User: The target is a T9SS type A sorting domain-containing protein, or possibly one domain of it.

Target sequence: MPDIGADETDIISGIEPVSTTTIPNDYNLYQNYPNPFNPSTTIEFALPAPGFVTLSIFNILGEKVATLVSENLVAGNYKYHWNAKGMTSGVYLYKLEAGNNILVRKMILLR

Starting minibinder: SIIEKQSEAFDRLMKIVGDFFIENSGESFRLTKEADDGQYIFKVKGDGEGKRYFDAAMDLLFSRMRKIEKELEQ

Modelled complex:
Amino acid sequence: MPDIGADETDIISGIEPVSTTTIPNDYNLYQNYPNPFNPSTTIEFALPAPGFVTLSIFNILGEKVATLVSENLVAGNYKYHWNAKGMTSGVYLYKLEAGNNILVRKMILLR
Amino acid sequence: SIIEKQSEAFDRLMKIVGDFFIENSGESFRLTKEADDGQYIFKVKGDGEGKRYFDAAMDLLFSRMRKIEKELEQ
């Protein structure tokens, strides 16, 4: 996406559309939003290199309750939506495994 | 509330895990960031040892959380 409102600029000499995608410098797992959530939240993460990626959700007892990502992805920034329909209020963990990195964060479901 | 107690217990146990990773920090492990934005990021570098170690630490944390959950259900 061009960073200036996805805009093409046309002048006398002609200009190619500007669309920049910043390749992340490192693996990152961001705070979900909203948090606390009810019942839906968005999880974002960043990949500096291509590879097989998993993004999984666990309850506080360590049981896996969802897998949001399990596939090869290219470097870039990603957003995934989770709808916790049918899940009990409580603390949940989301875990990103990518390359040789494991990142974990906490999120809170308040139904 | 029970959720606040769960969250506090989890935070305490994750701090123990994080301190353990910091003590063993080097080429294989790194704990980044915690308390002031509520995140716990464990970047575990790249060999099977780091992953096994992380998995073992998390197994202990979850085992302790199971005990805490039973106490909260009373």

The structures and binding changes discussed here are computed predictions, with no lab measurements behind them.

In the binder, Q6 on helix 1 grazes target G90 and V91, while on strand 2, V44 brushes target N100, N101 and I102, and G46 brushes N100. Going by predicted binding, is Q6L/V44A/G46A something I'd regret ordering?

Advisor: No, it improves predicted binding and becomes the parent sequence. Binder A44, A46 and F42 now form backbone hydrogen bonds with target I102, N100 and V104, respectively. A46 also rests against I102, while L6 makes no lasting contact. The pattern suggests that strand 2 pairs with the target's strand, perhaps helped by less bulk at 44, though no substitution can be credited alone.

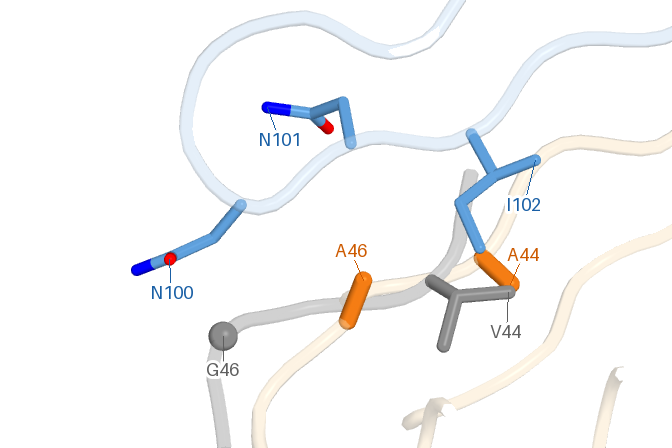
V44A and G46A beside target N100, N101 and I102, with old side chains gray, new ones orange and target residues blue. Only one of the repeated predictions is pictured each time, with dashes for its possible hydrogen bonds; the text goes by what most predictions agree on, which may be fewer bonds.

User: Binder Q39, on strand 2, touches target K106 and hydrogen-bonds to its backbone. After Q39Y, is the binder expected to bind more or less avidly?

Advisor: Apparently neither; predicted binding looks unchanged, so Q39 stays. Tyrosine touches target Q31 and K106 and hydrogen-bonds to N35, but the bond to K106 disappears, as does binder A46's contact with I102. Gains and losses may cancel.

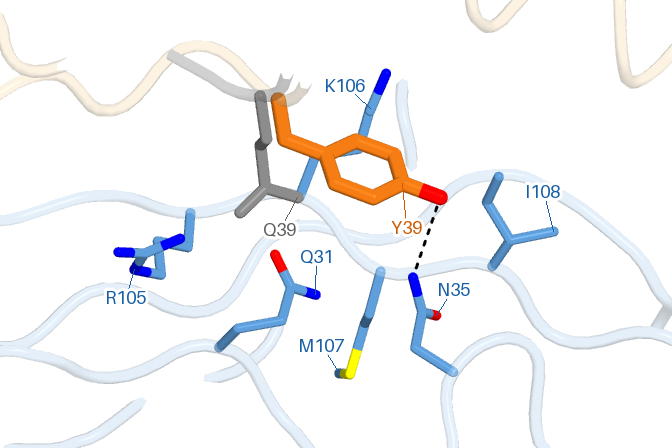
Q39Y near target Q31, N35 and R105 through I108.

User: Binder R66, on helix 2, lies against target L61 and hydrogen-bonds to its backbone, as Q39 does with K106. Does Q39N/R66K bind more tightly or more loosely than the parent sequence in the predictions?

Advisor: Neither; it is predicted to bind about as well and is set aside. The shorter N39 hydrogen-bonds to target Q31 instead, and K66 touches L61 without a hydrogen bond. Neither original bond seems essential.

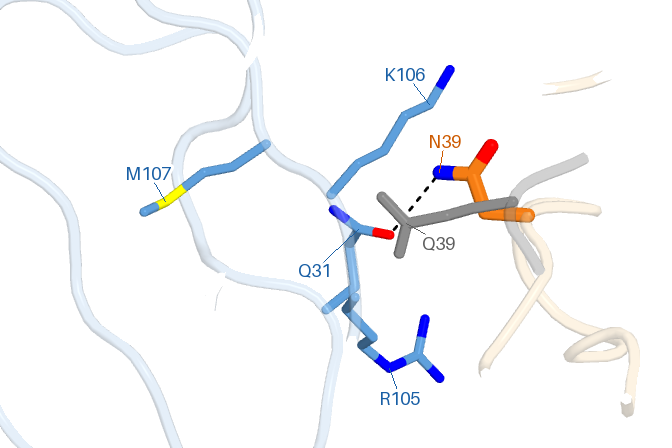
Q39N near target Q31, R105, K106 and M107.

User: Binder F10, on helix 1, contacts target I60, L93 and K106, and A46 contacts N100 and I102. Where does F10H/A46S stand relative to the parent sequence in predicted binding?

Advisor: Far behind it, so both substitutions are discarded. H10 keeps target L93 and K106 but loses I60. S46 retains alanine's contacts, and binder F54 gains one with K95. Burying a polar histidine beside hydrophobic L93 may be costly, but an effect of serine can't be excluded.

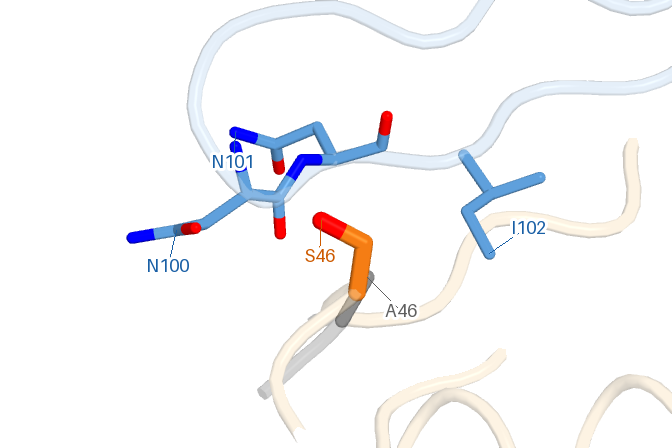
A46S beside target N100, N101 and I102.

User: Binder E69, late in helix 2, only skims target L61. Is predicted binding enhanced by E69R?

Advisor: No, it is essentially unaltered, and E69 remains. Arginine leans on target L61 but forms no salt bridge. With a hydrophobic neighbour and no charged partner, this position probably cares little about the sign of its charge.

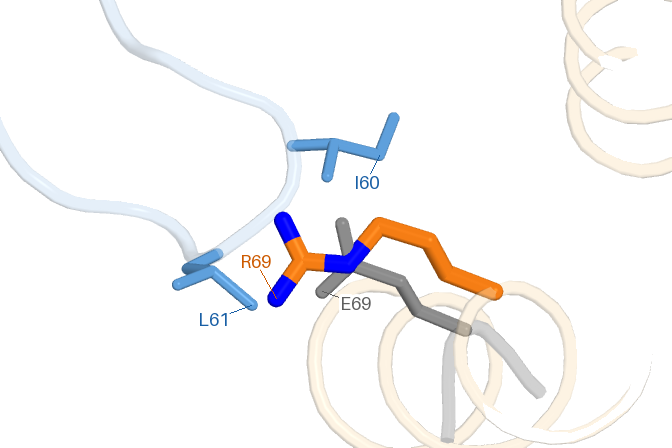
E69R beside target I60 and L61.

User: Binder I3, on helix 1, touches target S89, G90 and L110. On helix 2, F62 covers target I60, L61, G62 and L93, and M65 meets I60. Does I3T/F62W/M65N render the binder less effective in the predictions?

Advisor: Yes, predicted binding is much weaker, and the parent sequence stands. T3 loses target S89, W62 loses I60, and N65 puts a polar amide against I60. New contacts from binder A46 and D47 to N100, and F54 to K95, don't compensate. Poorer hydrophobic coverage is a plausible cause, although the blame can't be divided among the substitutions.

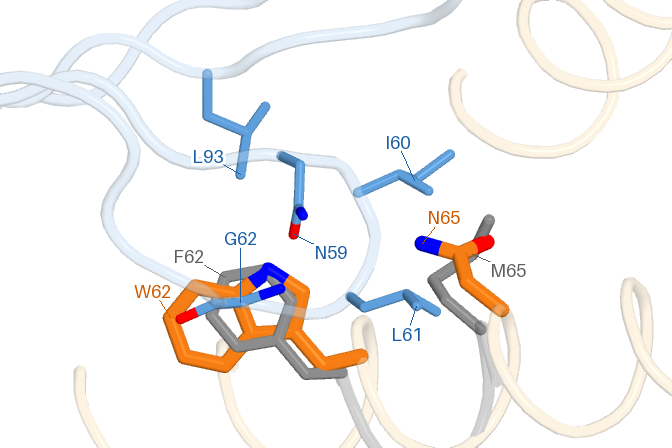
F62W and M65N near target N59, I60, L61, G62 and L93.

User: Take binder F62 alone, with its ring over the target's I60 loop and L93. Is F62H something the predictions say I'd regret ordering?

Advisor: Not really; predicted binding is unchanged, and F62 is kept. Histidine gives up target L93 but still touches I60, L61 and G62, and it hydrogen-bonds to the backbone of I60 and G62. Satisfying its polar atoms this way may offset the lost hydrophobic contact.

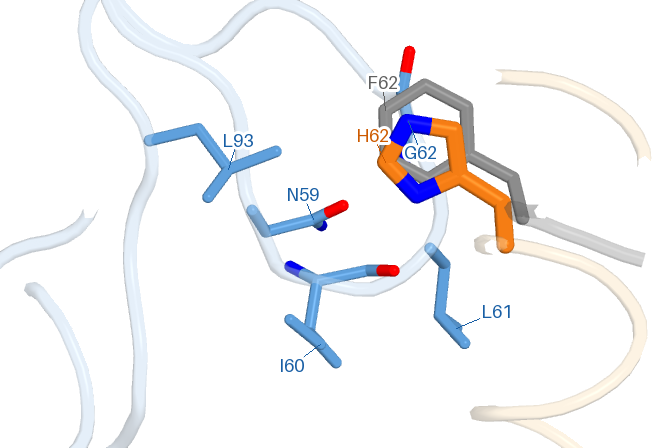
F62H near target N59, I60, L61, G62 and L93.

User: Binder F10 sits against target I60, L93 and K106. After F10L, is the modelled binding more or less avid?

Advisor: More avid, it seems, and L10 joins the parent sequence. Leucine itself touches only target K106, but binder L6 now reaches I60, and the backbones of A46 and D47 make new hydrogen bonds to N100. A smaller side chain that is still hydrophobic may let the binder settle more closely. That would fit the poor showing of the variant with histidine, which is smaller but polar.

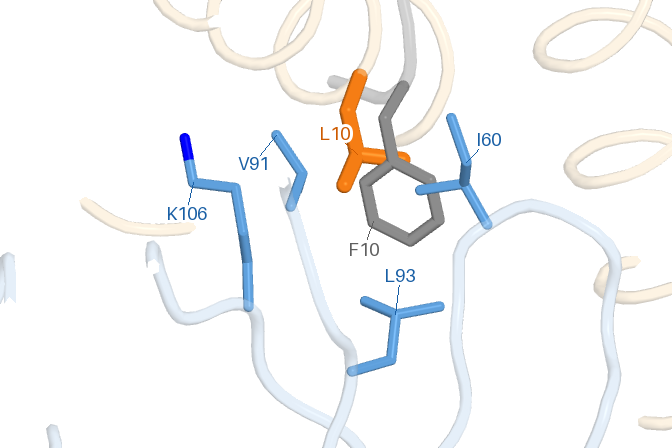
F10L among target I60, V91, L93 and K106.

User: Binder I3 touches target S89, G90 and L110, and F54, on helix 2, lies over target K95, I102 and V104. Would you tell me whether I3L/F54Y is predicted to bind more tightly or more loosely than the parent sequence?

Advisor: More loosely in the prediction, so it is dropped. L3 trades target S89 for I108, while Y54 keeps the same neighbours. Leucine's different branching may fit less well, or tyrosine's hydroxyl may be awkward beside hydrophobic residues. The contacts don't settle which.

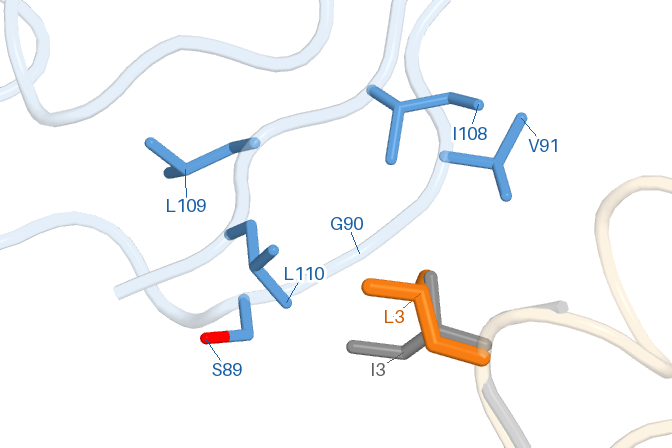
I3L near target S89, G90, V91, I108, L109 and L110.

User: Binder G26 is in a loop with no regular target contact, and F42, on strand 2, bonds backbone to backbone with target V104. Where does G26N/F42W stand against the parent sequence in computed binding?

Advisor: Ahead of it, and both substitutions are carried forward. N26 stays clear of the target, and W42 keeps the same backbone bond. Elsewhere, binder D36 and K51 form salt bridges with target R105 and E97, and L10 reaches L93, while A46 loses some contact with N100 and I102. The benefit is probably indirect, perhaps through the binder's own fold, and can't be assigned to either substitution.

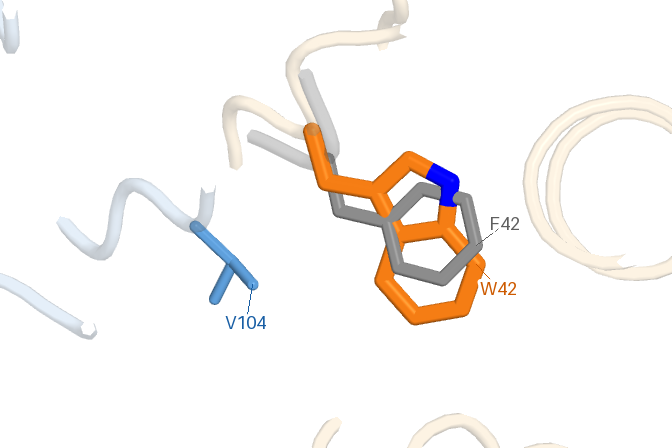
F42W beside target V104.

User: Binder D11, on helix 1, forms a salt bridge with target K106. Is binding predicted to be enhanced by D11N?

Advisor: No, predicted binding is essentially unaltered, so D11 stays. Neutral asparagine still touches target K106. Binder Q39 switches from resting against that residue to hydrogen-bonding with it, and S7 loses a backbone hydrogen bond to it. The salt bridge appears dispensable, perhaps because other polar groups surround the lysine.

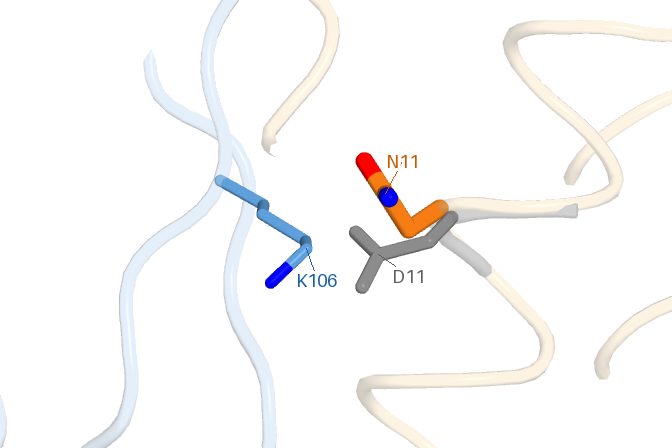
D11N beside target K106.

User: Binder D36, on strand 1, pairs with target R105, while binder L60, on helix 2, has no consistent target contact. Does D36E/L60E make the binder less effective, as modelled?

Advisor: No, it is predicted to be equally effective, and the parent sequence is unchanged. E36 preserves the salt bridge with target R105, and E60 stays out of the interface, which probably explains why so little happens.

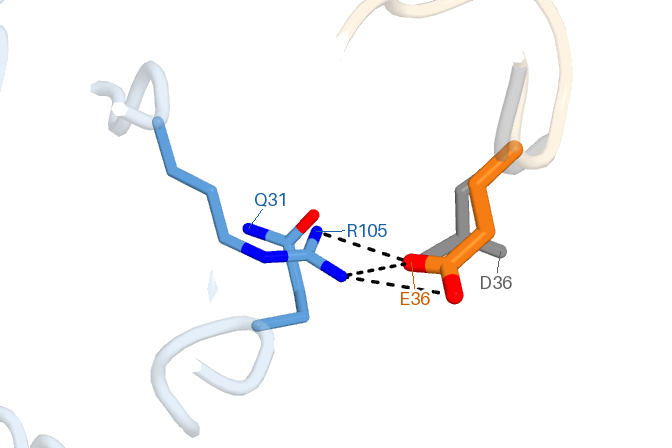
D36E near target Q31 and R105.

User: What about D36E alone, at that same salt bridge with target R105? Would I regret ordering it, judging by the predictions?

Advisor: Not really; predicted binding is unchanged, and D36 is retained. The bridge survives, presumably because the flexible arginine accommodates either length of acid. This also suggests that L60E has little effect in the previous variant.

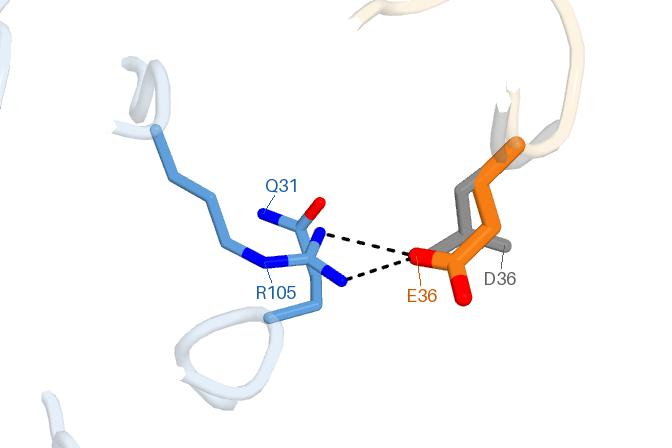
D36E on its own, with target Q31 and R105.

User: Binder I41, on strand 2, rests against target R105. After I41V, is the binder expected to bind more or less avidly?

Advisor: Apparently neither, so I41 stays. Valine still meets target R105 in the model, and binder D36 makes additional contact with it. Both side chains are hydrophobic and beta-branched, which suits a strand, and isoleucine's extra carbon seems unnecessary.

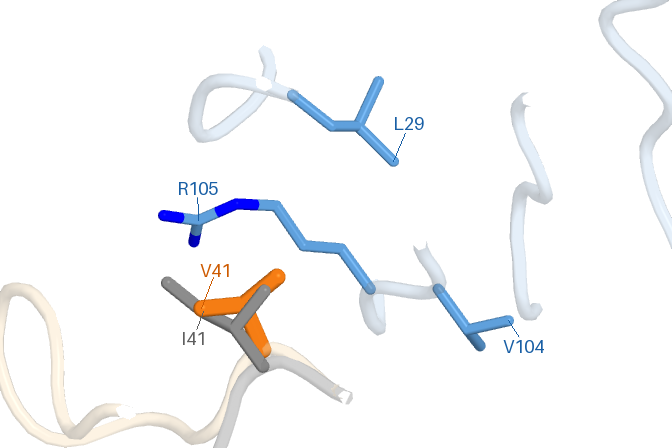
I41V near target L29, V104 and R105.

User: Binder S7, on helix 1, hydrogen-bonds with target K106, and K45, on strand 2, grazes target N100 and N101. Is S7D/K45V predicted to bind more tightly or more loosely than the parent sequence?

Advisor: Neither; predicted binding is about the same, and it isn't adopted. D7 forms a salt bridge with target K106 and touches I108, binder D11 makes further contact with K106, and V45 remains marginal. With D11 already pairing with that lysine, another acid may add little.

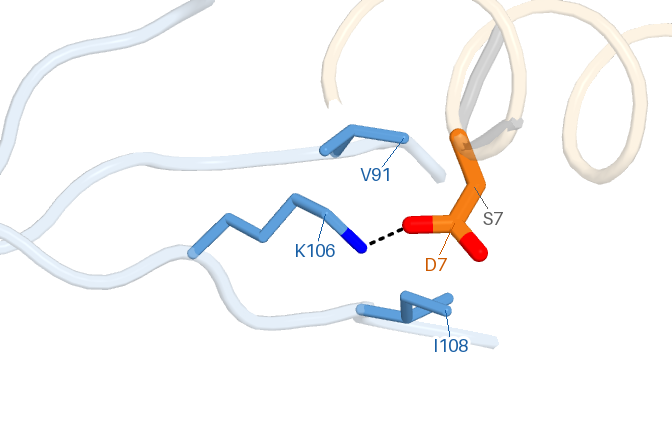
S7D near target V91, K106 and I108.

User: Binder D36 and I41 both meet target R105, while R52, on helix 2, makes no persistent contact. Where do the predictions put D36E/I41V/R52K relative to the parent sequence?

Advisor: Level with it in predicted binding, so nothing is carried forward. E36 keeps the salt bridge, V41 stays against target R105, and K52 remains off the interface. These conservative substitutions seem to preserve the chemistry together, as D36E and I41V do separately.

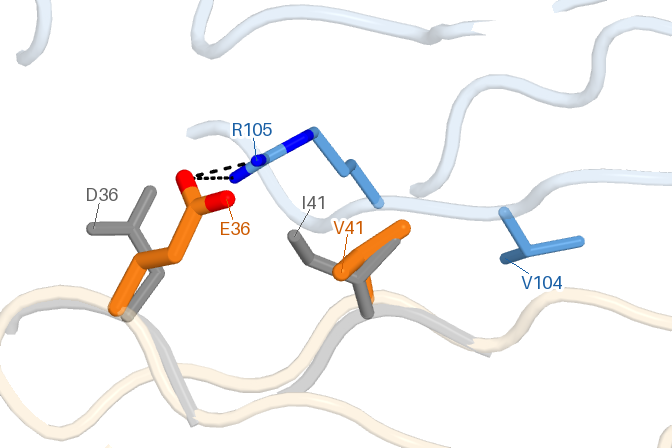
I41V and D36E near target V104 and R105.

User: Binder D11 and D36 form salt bridges with target K106 and R105, respectively, and F20, on helix 1, has no stable target contact. Is predicted binding enhanced by D11N/F20R/D36E?

Advisor: No, it is essentially unaltered, and the parent sequence stays. N11 touches target K106, with the same shifts at binder Q39 and S7 as D11N alone. E36 holds its bridge, R20 makes no contact, and binder M58 loses touch with V104. The interface seems to absorb these small changes.

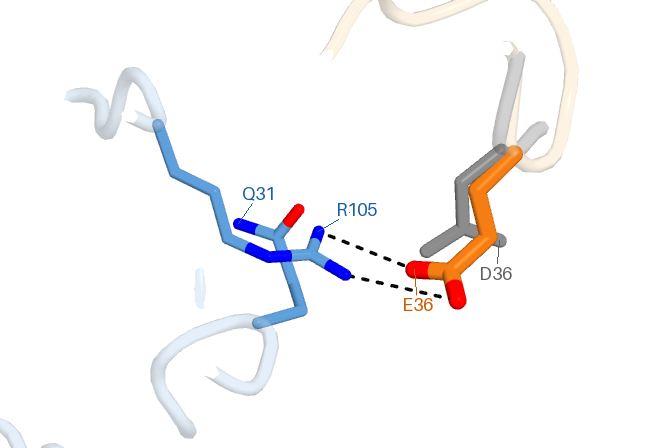
D36E in the D11N/F20R/D36E variant, near target Q31 and R105.

User: Which design comes out best overall, and what does this target want from a binder?

Advisor: The best carries Q6L/F10L/G26N/F42W/V44A/G46A. It is predicted to bind far better than the starting design, and its modelled interface is confident.

Final sequence: SIIEKLSEALDRLMKIVGDFFIENSNESFRLTKEADDGQYIWKAKADGEGKRYFDAAMDLLFSRMRKIEKELEQ

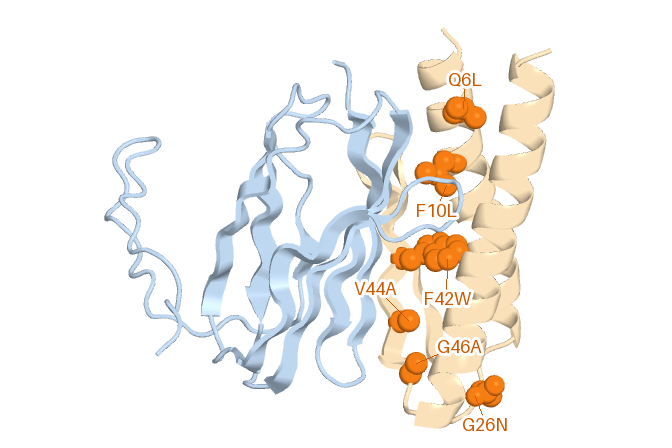
The whole final complex, with the target pale blue, the binder pale orange and side chains that differ from the start as orange spheres.

The predictions favor a binder strand that pairs backbone to backbone with target V104, I102 and N100, here through W42, A44 and A46. Small alanines at 44 and 46 accompany that pairing, and tryptophan at 42 arrives with a further gain, though none is tested alone.

They also favor hydrophobic coverage from the helices: binder I3 at target G90 and L110, L6 and M65 at I60, L10 at L93, F54 and M58 at V104, and F62 over the I60 loop. The clearest single preference is leucine over phenylalanine at 10. Histidine is tolerated at 62, where it finds backbone partners.

Binder D11, D36 and K51 complement target K106, R105 and E97. The polar positions look forgiving: either acid serves at 36, asparagine serves at 11, and the substitutions tried at 7, 39, 66 and 69 bring no predicted gain.

The combinations to avoid are F10H/A46S, I3T/F62W/M65N and, less severely, I3L/F54Y. Each adds polarity at a hydrophobic contact, so the predictions favor keeping binder positions 3, 10, 54 and 65 nonpolar, even though the individual culprits remain uncertain.